The target is the SCP2 domain-containing protein from Candidatus Lokiarchaeota archaeon.

Target sequence: MCPLFTGFPALIYSGLWTLKKFGILEREIPNATVLFLITDAPPAFQAIIKDGNFEMKRLEDIKKKEDLEDIRAEMAIALPSYYLLGSTDGFIRGMSEGVITIKNNNVLTILGKIASVF

Starting minibinder sequence: SDFHLILAIVKPFAVLYLEGNPEEHVQELKKTIKLAIKVLREHDPDETESYLNSPKFKQAVVDAVKNLAKLLGHEEKVDDVLKEIEDILSDN

A model of the two together, with the target as the first chain:
């Protein structure tokens, strides 16, 4: 029985759960720890992907971009919710305008797999 | 398509529904998808409505649900899932 997530964490959880359900998480997603900060809907949450399984947890102490500077996250992305949900062109524009913060560009591969479920 | 992520969001809902997951998890994801659509409507109202009402998007939803139902062995549930998704996309 998985924990009940609300808001945008539930979206990421359901995506990862679906990838796990169809074996894609095991076959195509490397082991990773990814931190998500939706800047208009804090706090941050973390996805831990290992050997075809995953866990997620809320990080109550991480509420804004500046909090990420002291965290030893393997991969991190901080962005307003619109840029997560909108178009690819909008996402690229958000990166060039500096409203999207990325630590380790491999996070984009993980996010792209989640977004491309089926 | 510029809003392909909306379709990617709908697919996990369909899977959760087809697999008979607990009602509270299904309803929470439904609420989250409605929130996502609200964010898009607030930011780009005309573009969002044009996309959500487009025949291309509507057909993509139907095709995705039918494919997922076939893969999961629940083709009898397709109409029920589509009604739930229509409620999600129409209700503000």
């Amino acid at each position: 029985m998985c924990p009940l997530f609300t808001g945008f964490p539930a979206l990421i959880y359901s995506g990862l759960w679906t990838l796990k359900k169809f074996g894609i998480l095991e076959r195509e997603i490397p082991n990773a720890t990814v931190l998500f900060l939706i800047t208009d809907a804090p706090p941050a949450f973390q996805a831990i992907i290992k050997d075809g399984n995953f866990e997620m947890k809320r990080l109550e102490d991480i509420k804004k971009k500046e909090d990420l500077e002291d965290i030893r996250a393997e991969m991190a992305i901080a962005l307003p919710s619109y840029y997560l949900l909108g178009s690819t062109d909008g996402f690229i524009r958000g990166m060039s305008e500096g409203v999207i913060t990325i630590k380790n560009n491999n996070v984009l591969t993980i996010l792209g797999k989640i977004a491309s479920v089926f | 398509s510029d809003f392909h992520l909306i379709l990617a969001i709908v697919k996990p809902f369909a899977v959760l529904y087809l697999e008979g997951n607990p009602e509270e998890h299904v309803q929470e994801l439904k609420k989250t998808i409605k929130l996502a659509i609200k964010v898009l409507r607030e930011h780009d109202p005309d573009e969002t409505e044009s996309y959500l009402n487009s025949p291309k998007f509507k057909q993509a939803v139907v095709d995705a649900v039918k494919n997922l139902a076939k893969l999961l062995g629940h083709e009898e549930k397709v109409d029920d899932v589509l009604k739930e998704i229509e409620d999600i996309l129409s209700d503000n």

All structures and binding effects here are predictions from computer-modelled interfaces, not measurements.

## Mutant 1: p.Leu16Asp

The binder with p.Leu16Asp should bind the target less avidly than the starting design, which stays the current lead. Leu16, in binder helix 1, rests against target Trp17, whereas aspartate hardly reaches it. The hydrogen bond from binder Asp44 to target Tyr82 also disappears. A carboxylate is costly to pull out of water, and an aromatic neighbour probably offers little in return.

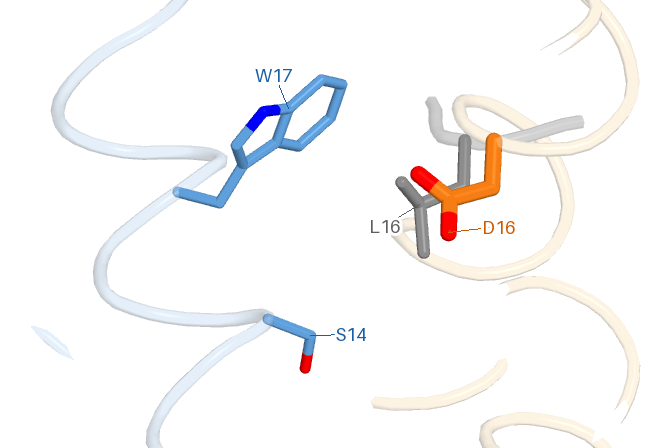
The p.Leu16Asp site, with the old side chain in gray, the new one in orange, and target Ser14 and Trp17 in blue. These views use one predicted model apiece and draw its polar contacts as dashes; the text follows the consensus of the predictions, so the two can differ.

## Mutant 2: p.Val15Trp and p.His43Phe

As far as predicted binding goes, combining p.Val15Trp and p.His43Phe is highly detrimental. In the current lead, Val15 in helix 1 touches target Trp17 and Phe22, while His43 in helix 2 lies against target Tyr82. The mutant cannot be placed reliably on the target. Tryptophan may be too bulky, or histidine's polar ring may matter, but the two effects cannot be separated.

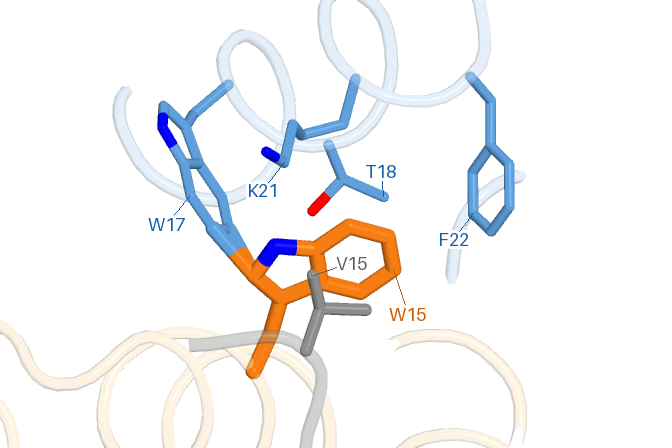
Binder p.Val15Trp with target Trp17, Thr18, Lys21 and Phe22.

## Mutant 3: p.Asp44Gly

Carrying p.Asp44Gly, the binder is predicted to bind far worse than the current lead. Asp44, in the loop after binder helix 2, both touches and hydrogen-bonds to target Tyr82. With glycine, no dependable bound arrangement emerges. Removing the side chain gives up those interactions and may also loosen the loop.

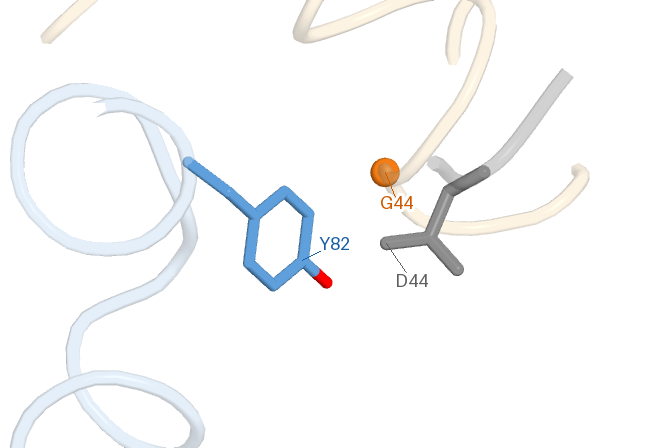
Binder p.Asp44Gly with target Tyr82.

## Mutant 4: p.Ala36Thr and p.Asp44Ile

For p.Ala36Thr with p.Asp44Ile, the predicted call is much worse. The current lead's Ala36, in helix 2, sits against target Leu85, and the mutant's placement is too uncertain to read new contacts from. Threonine adds a branch that helices tend to dislike, and isoleucine cannot reproduce aspartate's hydrogen bond to target Tyr82. Either or both could be responsible.

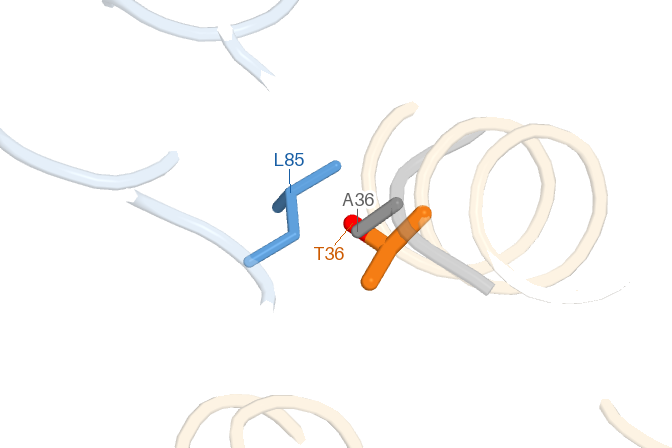
Binder p.Ala36Thr with target Leu85.

## Mutant 5: p.Pro12Ile

The binder is modified through p.Pro12Ile, and its predicted affinity rises sharply. Pro12, in binder helix 1, touches only target Ser14; isoleucine also reaches target Gly15 and Phe118. Binder Leu16, Asn21 and Thr32 gain contacts with target Ser14, Trp17 and Phe8, respectively, although binder Val15 leaves target Trp17.

Isoleucine plausibly fills the space over the target's glycine, and it restores the backbone NH that proline lacks, which may steady the helix. This mutant becomes the current lead.

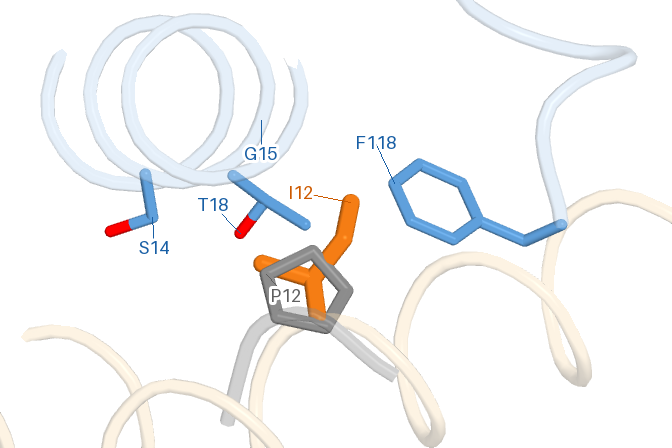
Binder p.Pro12Ile with target Ser14, Gly15, Thr18 and Phe118.

## Mutant 6: p.Val39Ile

With p.Val39Ile on the binder, computed affinity roughly matches the current lead's. This helix 2 position keeps target Tyr82 and Leu85 and now reaches target Phe8. However, binder Thr32 and Leu35 lose that same ring, and binder Asp44 loses its hydrogen bond to target Tyr82. Gains and losses may cancel, and the lead is unchanged.

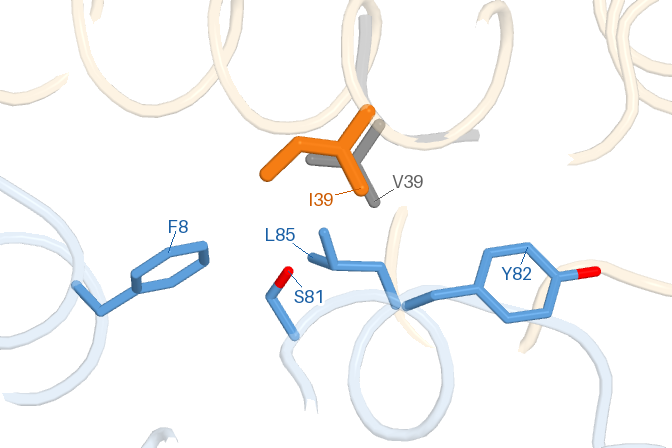
Binder p.Val39Ile with target Phe8, Ser81, Tyr82 and Leu85.

## Mutant 7: p.Leu5Thr and p.Leu71Glu

The binder with p.Leu5Thr and p.Leu71Glu should bind about as avidly as the current lead. In binder helix 1, Thr5 touches target Leu85 just as leucine does. In binder helix 4, Leu71 leans on target Phe22, but glutamate only grazes it. That contact may be dispensable, or the mutations may offset each other. The pair is not adopted.

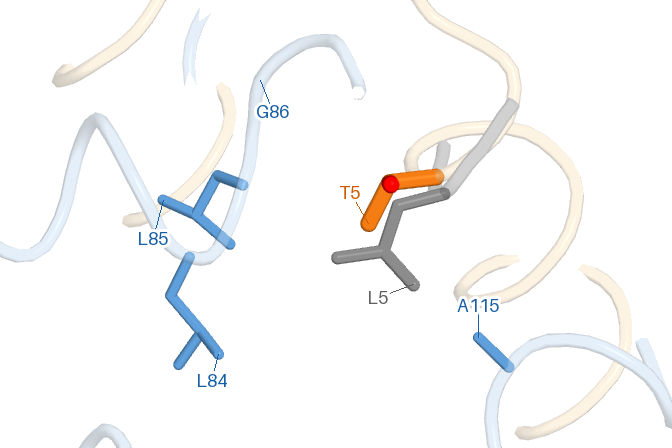
Binder p.Leu5Thr with target Leu84, Leu85, Gly86 and Ala115.

## Mutant 8: p.Asp2Ala and p.Ala8Arg

For modelled binding, p.Asp2Ala together with p.Ala8Arg is detrimental. Near the binder's N terminus, Ala2 settles against target Ser87, which aspartate only brushes. Arg8, in binder helix 1, keeps alanine's contact with target Phe118 and adds a hydrogen bond to the backbone of target Ala115. These contacts don't explain the decline. Confining a long, charged side chain could be costly, but neither mutation is tested alone.

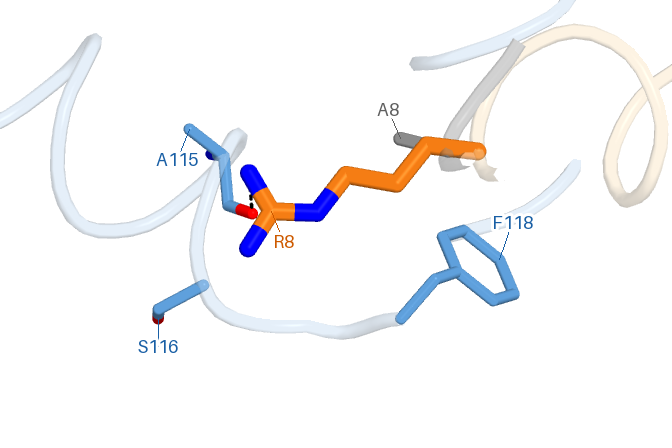
Binder p.Ala8Arg with target Ala115, Ser116 and Phe118.

## Mutant 9: p.Asp44Glu

Carrying p.Asp44Glu, the binder is expected to bind worse than the current lead. The loop residue still touches target Tyr82, but the hydrogen bond is gone, and binder Ala8 shifts from target Phe118 to Ala115. Since the charge is unchanged, aspartate's shorter reach probably matters, which also fits the result with glycine.

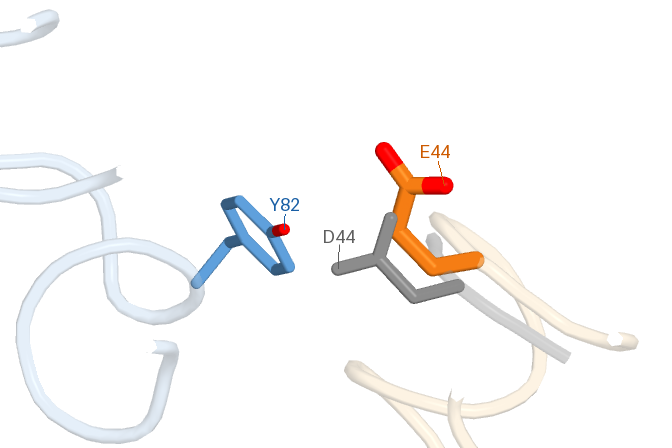
Binder p.Asp44Glu with target Tyr82.

## Mutant 10: p.Ala36Ile

For p.Ala36Ile, the computed call is worse. Isoleucine in binder helix 2 finds no partner beyond target Leu85, which alanine already touches. Binder Ala8 and Ile12 lose target Phe118 to binder Val15 and Leu68, and binder Thr32 loses target Phe8. The extra bulk seems to nudge the interface out of register, consistent with the poor showing of the mutant containing Thr36.

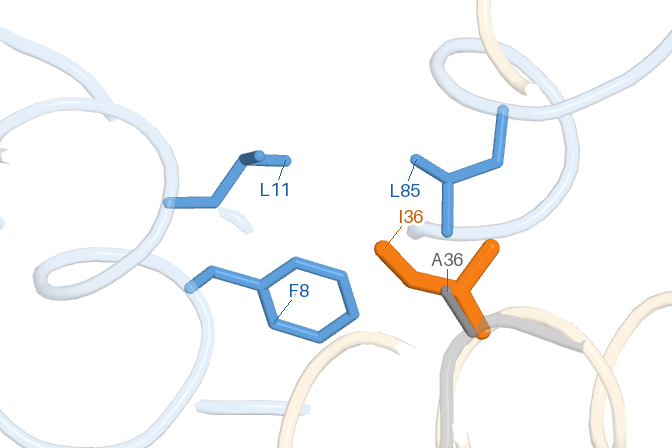
Binder p.Ala36Ile with target Phe8, Leu11 and Leu85.

## Mutant 11: p.Ile9Met

Here the binder changes through p.Ile9Met, and its predicted affinity rises. Both side chains extend from helix 1 onto target Leu11, so the contacts alone don't explain the gain. Flexible, unbranched methionine may fit that leucine more comfortably, and it generally suits a helix better. This becomes the current lead, carrying Met9 and Ile12.

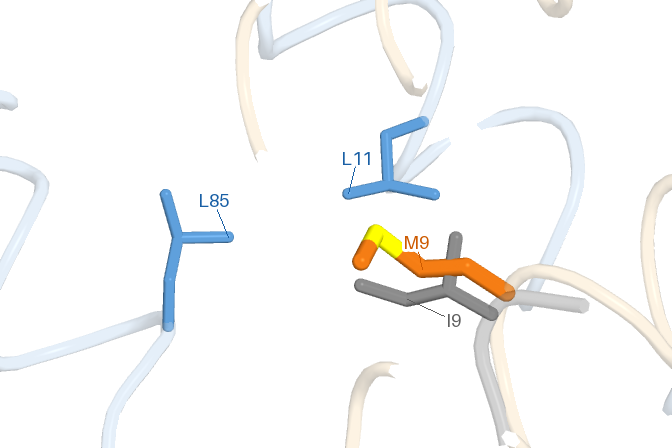
Binder p.Ile9Met with target Leu11 and Leu85.

## Mutant 12: p.Leu5Thr and p.Val39Ile

With p.Leu5Thr and p.Val39Ile on the binder, modelled affinity is increased relative to the current lead. Binder Thr5 stays against target Leu85 and adds a hydrogen bond to its backbone, which leucine's side chain cannot make. Binder Ile39 keeps valine's partners, target Tyr82 and Leu85. Elsewhere, binder His4 gains target Phe118, and binder Leu68 gains target Phe22.

Both mutations appear in earlier neutral mutants, so the benefit may depend on their pairing or on binder Met9, and neither gets sole credit. Both are carried into the new lead.

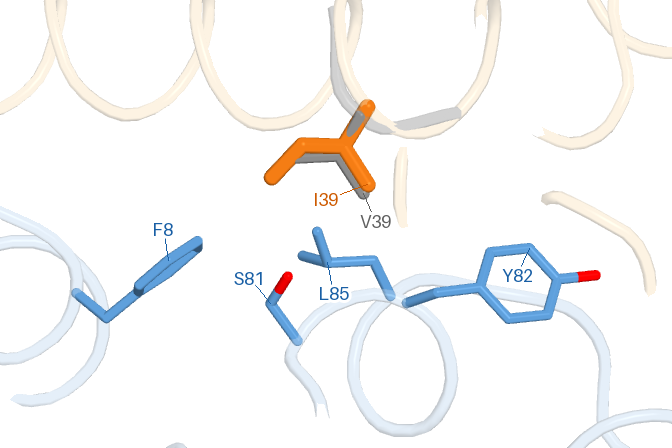
Binder p.Val39Ile with target Phe8, Ser81, Tyr82 and Leu85.

## Mutant 13: p.Ile12Val

The binder with p.Ile12Val should bind about as avidly as the current lead. From helix 1, valine still covers target Ser14, Gly15 and Phe118, although binder His4 loses that phenylalanine. A branched hydrophobic residue in place of proline seems to be enough, with isoleucine's extra carbon adding little. The lead keeps Ile12.

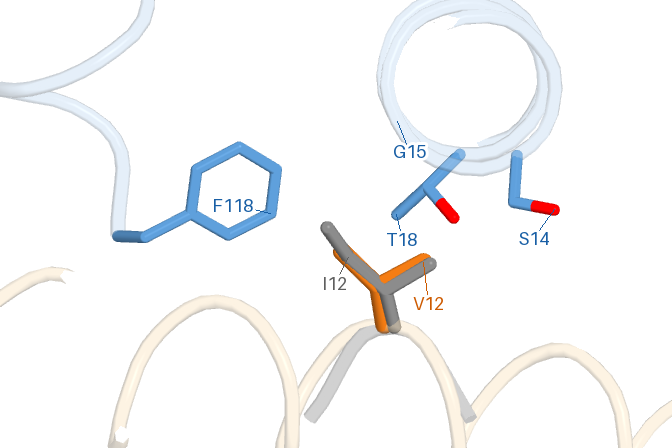
Binder p.Ile12Val with target Ser14, Gly15, Thr18 and Phe118.

## Mutant 14: p.Asp2Glu

As far as predicted binding goes, p.Asp2Glu is essentially neutral. Binder Asp2 only skims target Ser87 and Thr88, and glutamate only skims the serine. Exchanging one acid for another on this peripheral loop probably changes little, and the current lead stands.

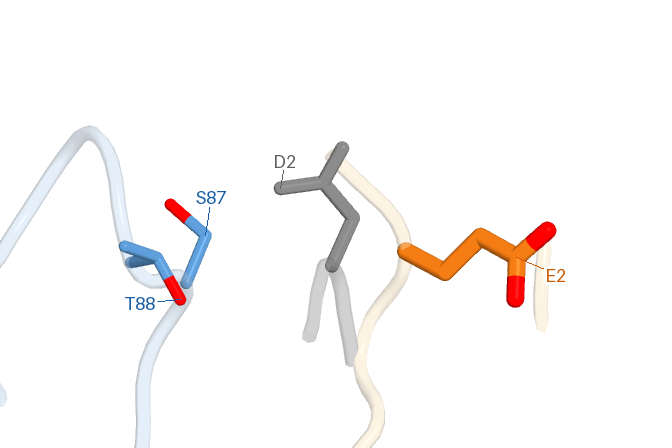
Binder p.Asp2Glu with target Ser87 and Thr88.

## Mutant 15: p.Glu28Lys

Carrying p.Glu28Lys, the binder is predicted to bind far worse than the current lead. Glu28, in binder helix 2, lies against Leu4 and Thr6 of the target's N-terminal loop, and lysine keeps only the threonine. Binder Thr5 also loses its hydrogen bond, and binder His4 and Ala8 leave target Phe118. No salt bridge to the target is lost, so the size of the drop is hard to explain, though the charge reversal may unsettle how the helices sit.

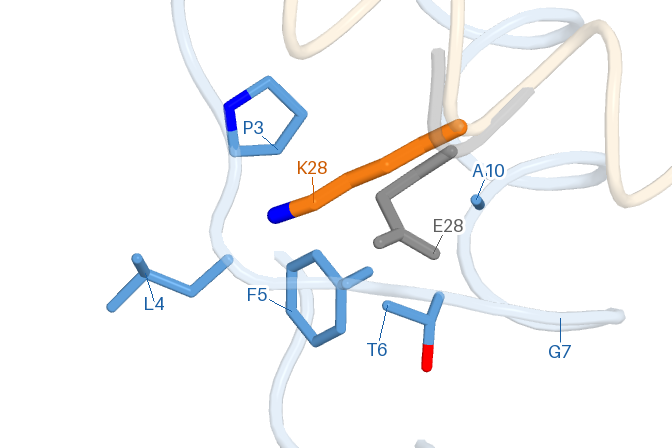
Binder p.Glu28Lys with target Pro3, Leu4, Phe5, Thr6, Gly7 and Ala10.

## Mutant 16: p.Leu16Thr

For p.Leu16Thr, the predicted call is no real difference, so the current lead stays. In helix 1, leucine touches target Ser14 and Trp17, while threonine just brushes the serine. Perhaps in compensation, binder Val15 picks up target Trp17 and binder His25 hydrogen-bonds to target Ser14. Aspartate's earlier penalty may therefore owe more to charge than to lost packing, although the backgrounds differ.

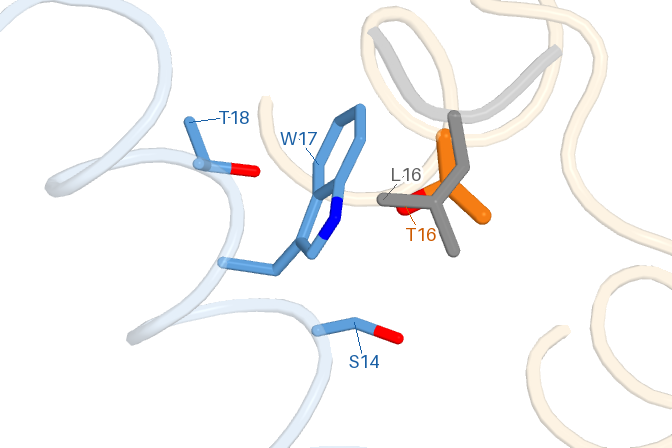
Binder p.Leu16Thr with target Ser14, Trp17 and Thr18.

The best design overall is mutant 12, carrying p.Leu5Thr, p.Ile9Met, p.Pro12Ile and p.Val39Ile. It is predicted to bind far better than the start, with a confidently modelled interface.

Final sequence: SDFHTILAMVKIFAVLYLEGNPEEHVQELKKTIKLAIKILREHDPDETESYLNSPKFKQAVVDAVKNLAKLLGHEEKVDDVLKEIEDILSDN

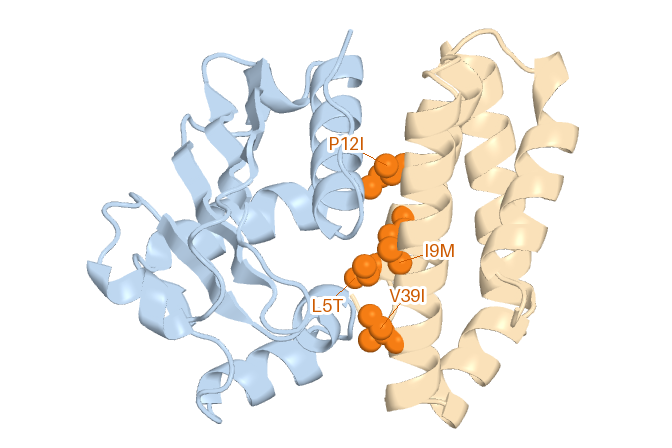
The final complex, with the target in pale blue, the binder in pale orange and the side chains that differ from the start as orange spheres.

Against this target, the predictions favor a largely hydrophobic face built from binder helices 1 and 2. The clearest preference is for isoleucine or valine at binder position 12, over target Ser14, Gly15 and Phe118. Methionine is favored at position 9, against target Leu11, and alongside it the binder pair Thr5 and Ile39, around target Leu85.

They also favor keeping the binder's small Ala36 against target Leu85, its short, acidic Asp44 at target Tyr82, and its Glu28 beside the target's N-terminal loop. Binder Glu19 forms a salt bridge with target Lys21, and binder Lys11 and Thr32 hydrogen-bond to the target backbone, though no mutant tests these three.

On the binder, the predictions argue against proline at 12, aspartate at 16, lysine at 28, branched bulk at 36 and replacing Asp44, even with glutamate. Trp15 with Phe43, and Ala2 with Arg8, are disfavored as pairs, while glutamate at 2 and threonine at 16 are tolerated.